# Side chains at a minibinder's interface with pseudoazurin

The target was pseudoazurin from Alphaproteobacteria.

Target sequence: MFKTVMVAAAFALTAGVTGAETIEIQMMNRGEVGAMVFEPAFVKANPGDVIRFLPTDKGHNVESIKGMLPEGVEAFKTGFDKEFELTVGEAGVYGIKCTPHYAMGMVALVQVGEPVNLADANEVKHKGKAKSRMADLIAQIE

Starting binder sequence: DEELEELEEELSDVATPEDLRFLRNMIRRIRRTGGRDPSDLEILELYIEYFRENGVLDVAIRFFQQ

A model of the two together, with the target as the first chain:
Amino acid sequence: MFKTVMVAAAFALTAGVTGAETIEIQMMNRGEVGAMVFEPAFVKANPGDVIRFLPTDKGHNVESIKGMLPEGVEAFKTGFDKEFELTVGEAGVYGIKCTPHYAMGMVALVQVGEPVNLADANEVKHKGKAKSRMADLIAQIE
Amino acid sequence: DEELEELEEELSDVATPEDLRFLRNMIRRIRRTGGRDPSDLEILELYIEYFRENGVLDVAIRFFQQ
Repeated sequence: MFKTVMVAAAFALTAGVTGAETIEIQMMNRGEVGAMVFEPAFVKANPGDVIRFLPTDKGHNVESIKGMLPEGVEAFKTGFDKEFELTVGEAGVYGIKCTPHYAMGMVALVQVGEPVNLADANEVKHKGKAKSRMADLIAQIE
Repeated sequence: DEELEELEEELSDVATPEDLRFLRNMIRRIRRTGGRDPSDLEILELYIEYFRENGVLDVAIRFFQQ
């Protein structure tokens, strides 16, 4: 009797334990919003999660947007056509671009827990289509 | 050189120096290979659509003919 209840409670506790998750983002020539996209372009994650960027189409890379990283996170810039895993350990917003397609609007935004650097990130000026696309992503921050 | 700088400045709101360098390298690759890689051609078409949408396709064409 008591052991059965304890097993059920232990199962409920282990079901509540959050493990690190991997969230996939595709790099594509065309997507729902138009040409040159990360999909999904907005991702909400927890500290410790992994963002996996997939080279779905050729010609794309992953680069952090200057001024759009939490304090303590190093800037990154990948080569082209590579699968890239970003472990997001620090809370805040991570702004991401494809280097040659930034002005065409190829941007993503990852919110990791509390968006502690949002005010600073919101001061970054963008070019071309990245202006409206990033504004739409920032509007999704909770 | 002076003309090229003026054309680049006209493109500066819609393209970064990195965009323009990437596209120039891709155009050179297309010419060298005869367009053998279909992904290069698809990306070129997207750049053309983009420059046309922004009213600068004629400027872009002249820039890359330099």

All structures and outcomes described here were computed rather than measured, and real binding may differ.

## Helix 2 and the loop before it

The first trial changed the binder's Phe22 to Asp. From helix 2, the phenylalanine had rested against the target's Phe80, Pro100 and His101. The mutation was predicted to reduce affinity greatly, and the starting design remained the incumbent, or best design so far. The variant could not be placed reliably on the target, probably because a small, charged side chain suited this largely nonpolar patch poorly.

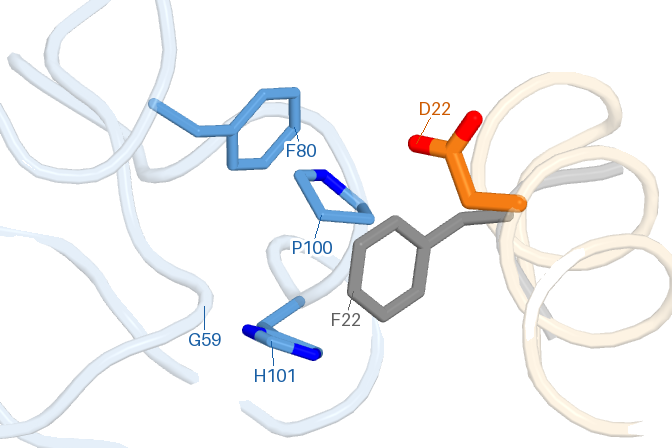
Phe22 (gray) to Asp (orange), overlaid on the earlier pose, with target residues Gly59, Phe80, Pro100 and His101 in blue. Each close-up shows one of several predicted models, with close polar atoms joined by dashes; the text counts only contacts that most of the models share.

Trial 2 changed Val14 to Ile in the binder's loop, where valine had only grazed the target's Ala103. The binder's modelled hold was essentially unchanged, and valine stayed. Isoleucine made the same glancing contact, suggesting that its extra carbon found little to fill.

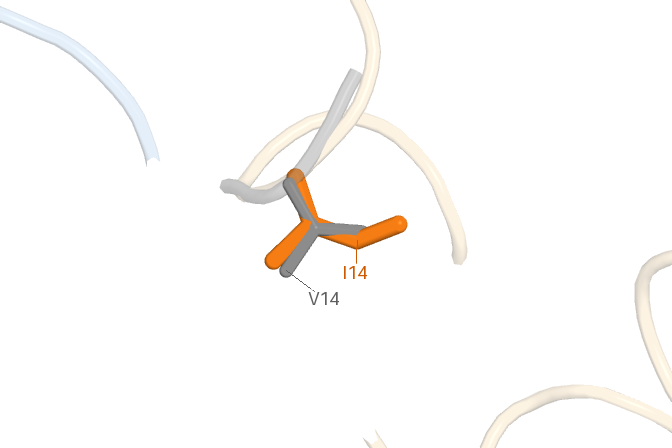
Val14 to Ile, with no target residue near enough to be drawn.

## The middle of helix 3

Trial 3 changed the binder's Tyr47 to Phe. The tyrosine had hydrogen-bonded to the target's His101 and Pro100 backbone while lying against His101 and Met104. The change decreased predicted affinity and was dropped. Phenylalanine preserved the packing but lacked the hydroxyl, so the missing hydrogen bonds were the likely cost.

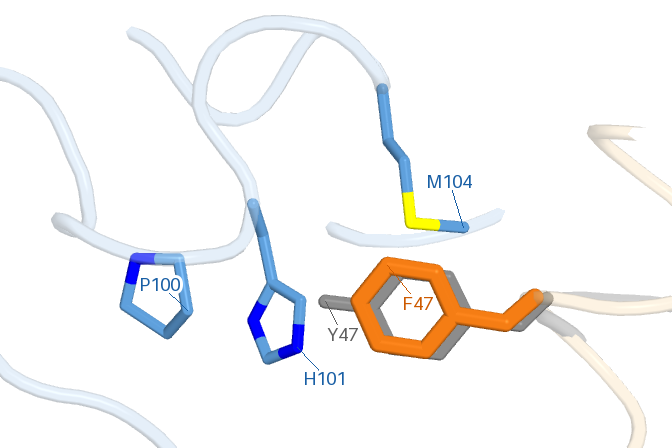
Tyr47 to Phe, beside the target's Pro100, His101 and Met104.

Trial 4 changed the same Tyr47 to Arg, replacing the ring that touched His101 and Met104 with a flexible, positive side chain. The mutation was predicted to enhance affinity, and the variant became the incumbent. Arginine retained the bond to the Pro100 backbone and the contact with Met104, while both it and the binder's Phe22 now lacked contact with His101. Its hydrogen-bond donors may have suited the backbone carbonyl better, but the contacts alone did not explain the gain.

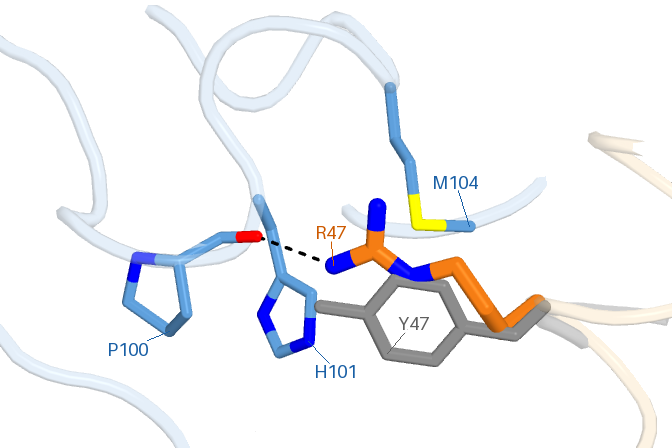
Tyr47 to Arg, beside the target's Pro100, His101 and Met104.

## Glutamates on helices 2 and 3

Trial 5 changed Glu18 to Ser in the binder's helix 2. The glutamate had formed a salt bridge with the target's Lys77 and touched Thr99, though it also sat near the like-charged Glu63. With serine, the predicted hold loosened sharply, so Glu18 was retained. No dependable binding arrangement emerged, suggesting that the salt bridge and packing outweighed any repulsion.

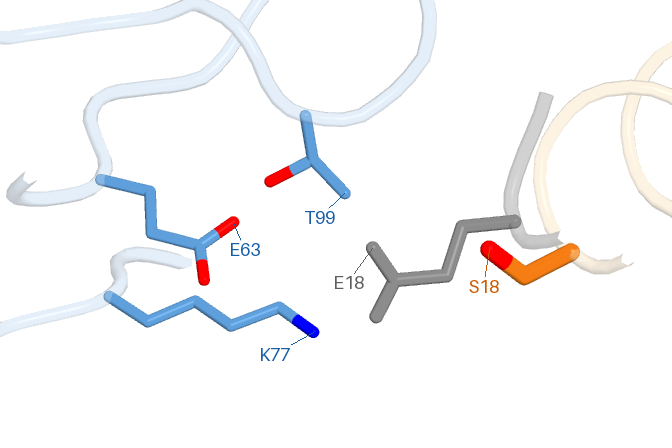
Glu18 to Ser, overlaid on the earlier pose near the target's Glu63, Lys77 and Thr99.

Trial 6 changed Glu42 to Tyr in the binder's helix 3, where glutamate had leaned on and hydrogen-bonded to the target's Asn29. The change greatly decreased computed affinity and was discarded. The binder's position became uncertain, possibly because a bulky ring could not fit beside Asn29.

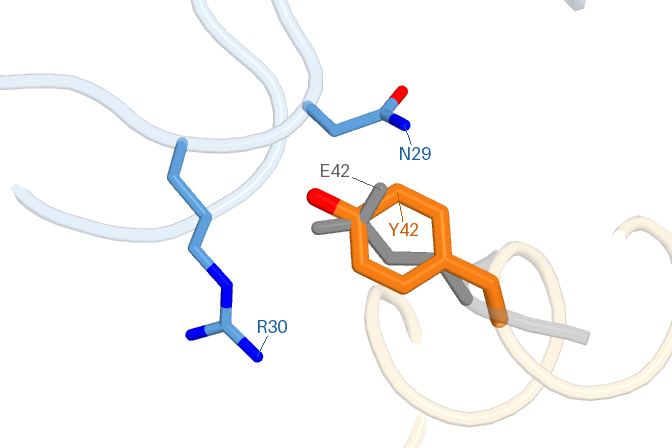
Glu42 to Tyr, overlaid on the earlier pose near the target's Asn29 and Arg30.

Trial 7 changed Glu42 to Gly, removing the side chain that met Asn29. This was predicted to be a strongly affinity-reducing mutation, and the incumbent stood. Again there was no convincing placement. Glycine offers no side chain for packing and tends to destabilize helices, and either effect could have mattered.

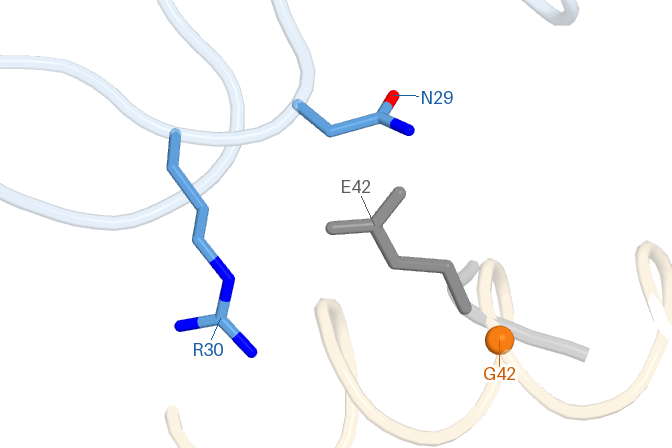
Glu42 to Gly, overlaid on the earlier pose near the target's Asn29 and Arg30.

## The patches around the target's Met36 and Phe80

Trial 8 changed Leu46 to Asp in the binder's helix 3. The leucine had nestled against the target's Asn29, Ala35 and Met36. The modelled hold became far looser, and leucine was kept. The variant had no reliable docked position, plausibly because aspartate removed nonpolar surface and brought a charge that was costly to bury.

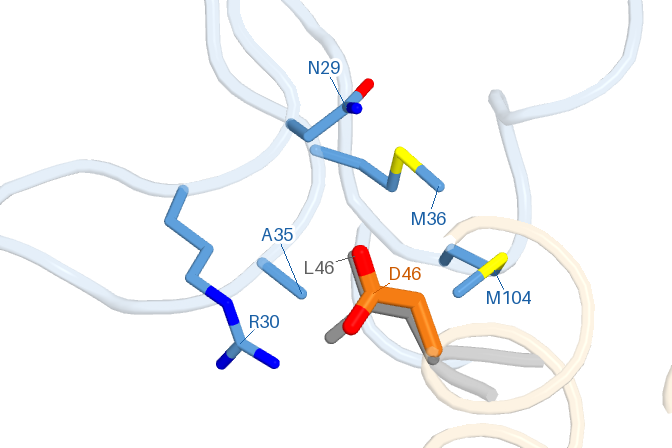
Leu46 to Asp, overlaid on the earlier pose near the target's Asn29, Arg30, Ala35 and Met36.

Trial 9 changed the binder's Phe22 to Tyr. In the incumbent, the ring had touched the target's Phe80 and Pro100. The change increased predicted affinity, and Tyr22 joined Arg47 in a new incumbent. Tyrosine kept those contacts and also reached Thr99, so it probably helped by covering more of the patch while remaining aromatic.

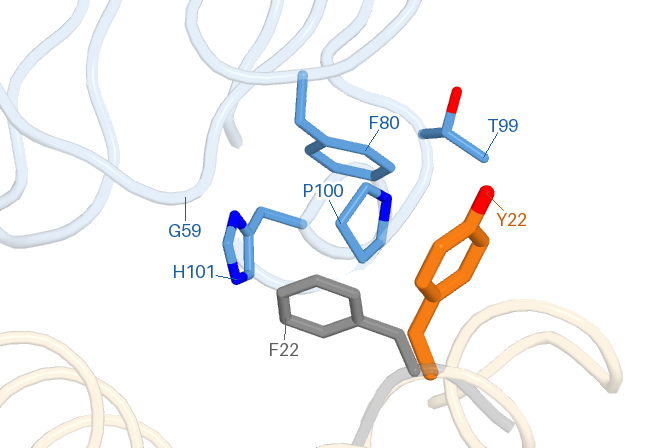
Phe22 to Tyr, among the target's Gly59, Phe80, Thr99, Pro100 and His101.

## The loop beside the target's Gly128

Trial 10 changed the binder's Asp13 to Glu. The backbone of this loop residue had hydrogen-bonded to that of the target's Gly128. The mutation was predicted to be roughly affinity-neutral and was not adopted. Glutamate lost the bond and merely brushed the target's Lys127, Gly128 and Lys131, suggesting that the bond contributed little or that nearby positive charges compensated.

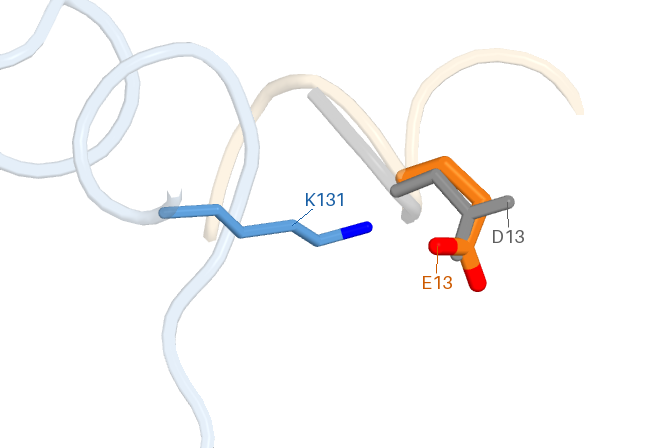
Asp13 to Glu, near the target's Lys131.

## Along the face of helix 3

Trial 11 changed Glu42 to Tyr again, now in a binder carrying Tyr22. Here the glutamate had a salt bridge to the target's Arg30 as well as its hydrogen bond and packing with Asn29. The predicted hold loosened drastically, leaving the incumbent in place. As before, the complex could not be modelled with confidence, consistent with a ring too large for the site.

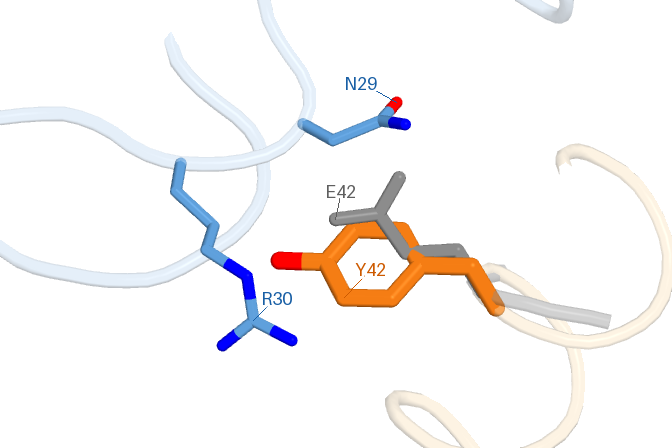
Glu42 to Tyr, superimposed on the earlier pose beside the target's Asn29 and Arg30.

Trial 12 changed the binder's Arg47 to Tyr, its starting identity. Arginine had bonded to the target's Pro100 backbone and lain against Met104. The reversal decreased expected affinity, so arginine stayed. Tyrosine kept these interactions and touched His101, though without its original hydrogen bond there, and the binder's Asp19 lost contact with Pro100. The cost may therefore have arisen partly on neighboring helix 2.

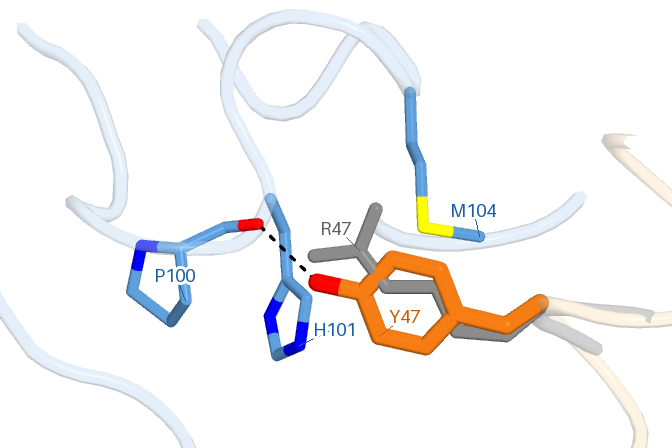
Arg47 to Tyr, beside the target's Pro100, His101 and Met104.

Trial 13 changed the binder's Leu46 to Ile. In this incumbent, leucine had contacted the target's Asn29, Arg30, Ala35 and Met36. The mutation was predicted to reduce affinity severely and was rejected. Isoleucine kept the other contacts but missed Ala35, and the binder's Tyr50 no longer packed against the target's Ala103. Branching closer to the backbone probably disturbed the fit along the helix, even though the side chain was still nonpolar.

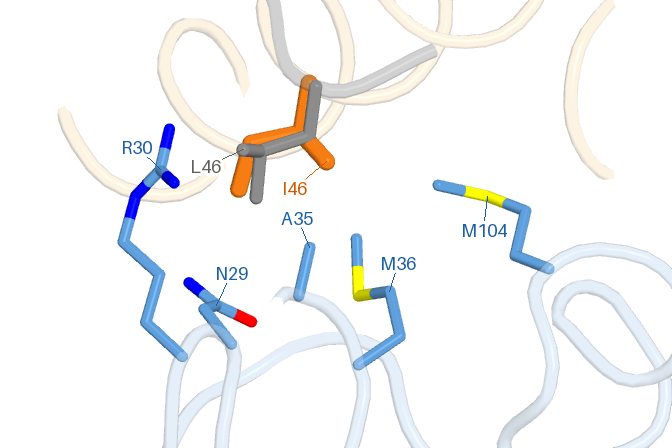
Leu46 to Ile, among the target's Asn29, Arg30, Ala35, Met36 and Met104.

Trial 14 changed the binder's Glu53 to Leu, at a position that had formed a salt bridge with the target's Lys129. The computed hold weakened greatly, and glutamate remained. No trustworthy bound arrangement was found, which suggested that the charge pair helped anchor this end of helix 3.

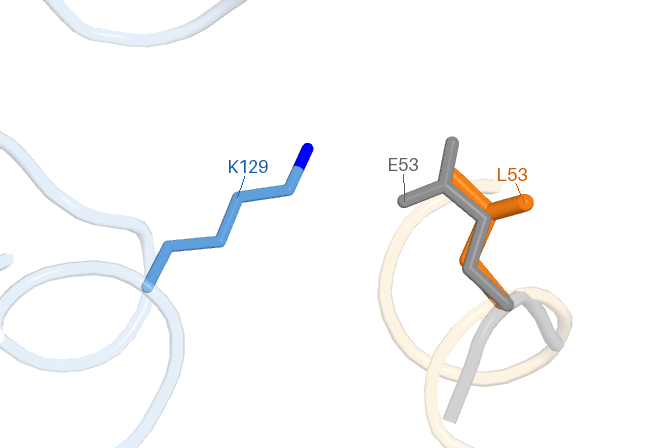
Glu53 to Leu, overlaid on the earlier pose near the target's Lys129.

Trial 15 changed the binder's Glu42 to Val, replacing the partner of the target's Asn29 and Arg30. The change left predicted affinity about the same, and the incumbent kept glutamate. Valine still rested on Asn29, without the hydrogen bond or salt bridge. Taken with tyrosine and glycine, this implied that moderate size and packing mattered more here than charge.

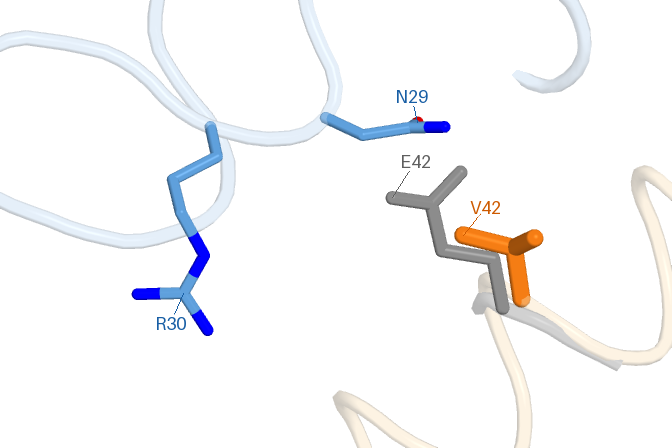
Glu42 to Val, beside the target's Asn29 and Arg30.

## Helix 2 beside the target's Pro100

Trial 16 changed the binder's Asp19 to Glu, where aspartate had touched the target's Pro100. The mutation was predicted to enhance affinity and was carried forward. Glutamate lay against Pro100, Tyr102 and Ala103 and hydrogen-bonded to the Ala103 backbone. Its extra methylene probably let the same charge reach a backbone amide that aspartate could not.

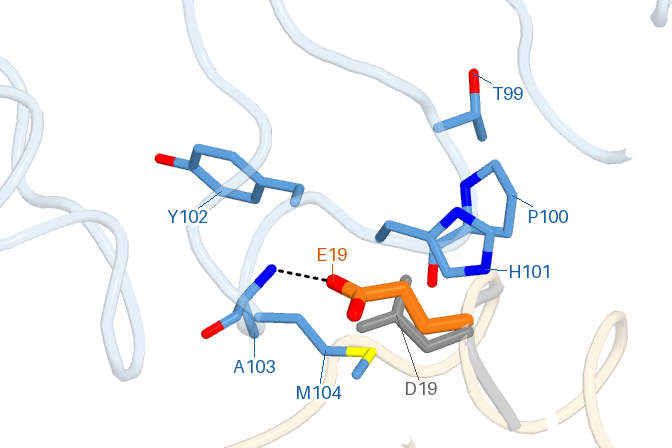
Asp19 to Glu, beside the target's stretch from Thr99 to Met104.

## The interface as a whole

The best design combined Asp19 to Glu, Phe22 to Tyr and Tyr47 to Arg. It was predicted to bind far better than the starting design, with a confidently modelled interface.

Final binder sequence: DEELEELEEELSDVATPEELRYLRNMIRRIRRTGGRDPSDLEILELRIEYFRENGVLDVAIRFFQQ

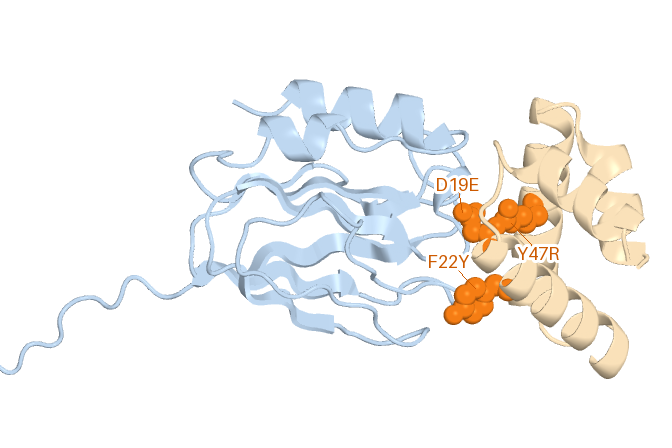
The final complex, with the target pale blue, the binder pale orange and the mutated side chains as orange spheres.

The predictions favored a binder that surrounded the target's Thr99 to Met104 stretch from helices 2 and 3. At binder position 19 they preferred the reach of glutamate, and at 22 an aromatic ring, with tyrosine ahead of phenylalanine. At 47 they favored a hydrogen-bond donor to the Pro100 backbone, with arginine ahead of tyrosine. The binder's Tyr50 also met this stretch but was never varied.

Around that center, they favored leucine at binder position 46 and glutamates at 18 and 53, paired with the target's Lys77 and Lys129. Position 42 accepted glutamate or valine, and loop positions 13 and 14 tolerated conservative mutations without gain. The predictions argued against aspartate at 22 or 46, isoleucine at 46, phenylalanine at 47, tyrosine or glycine at 42, and giving up the salt bridge at 18 or 53.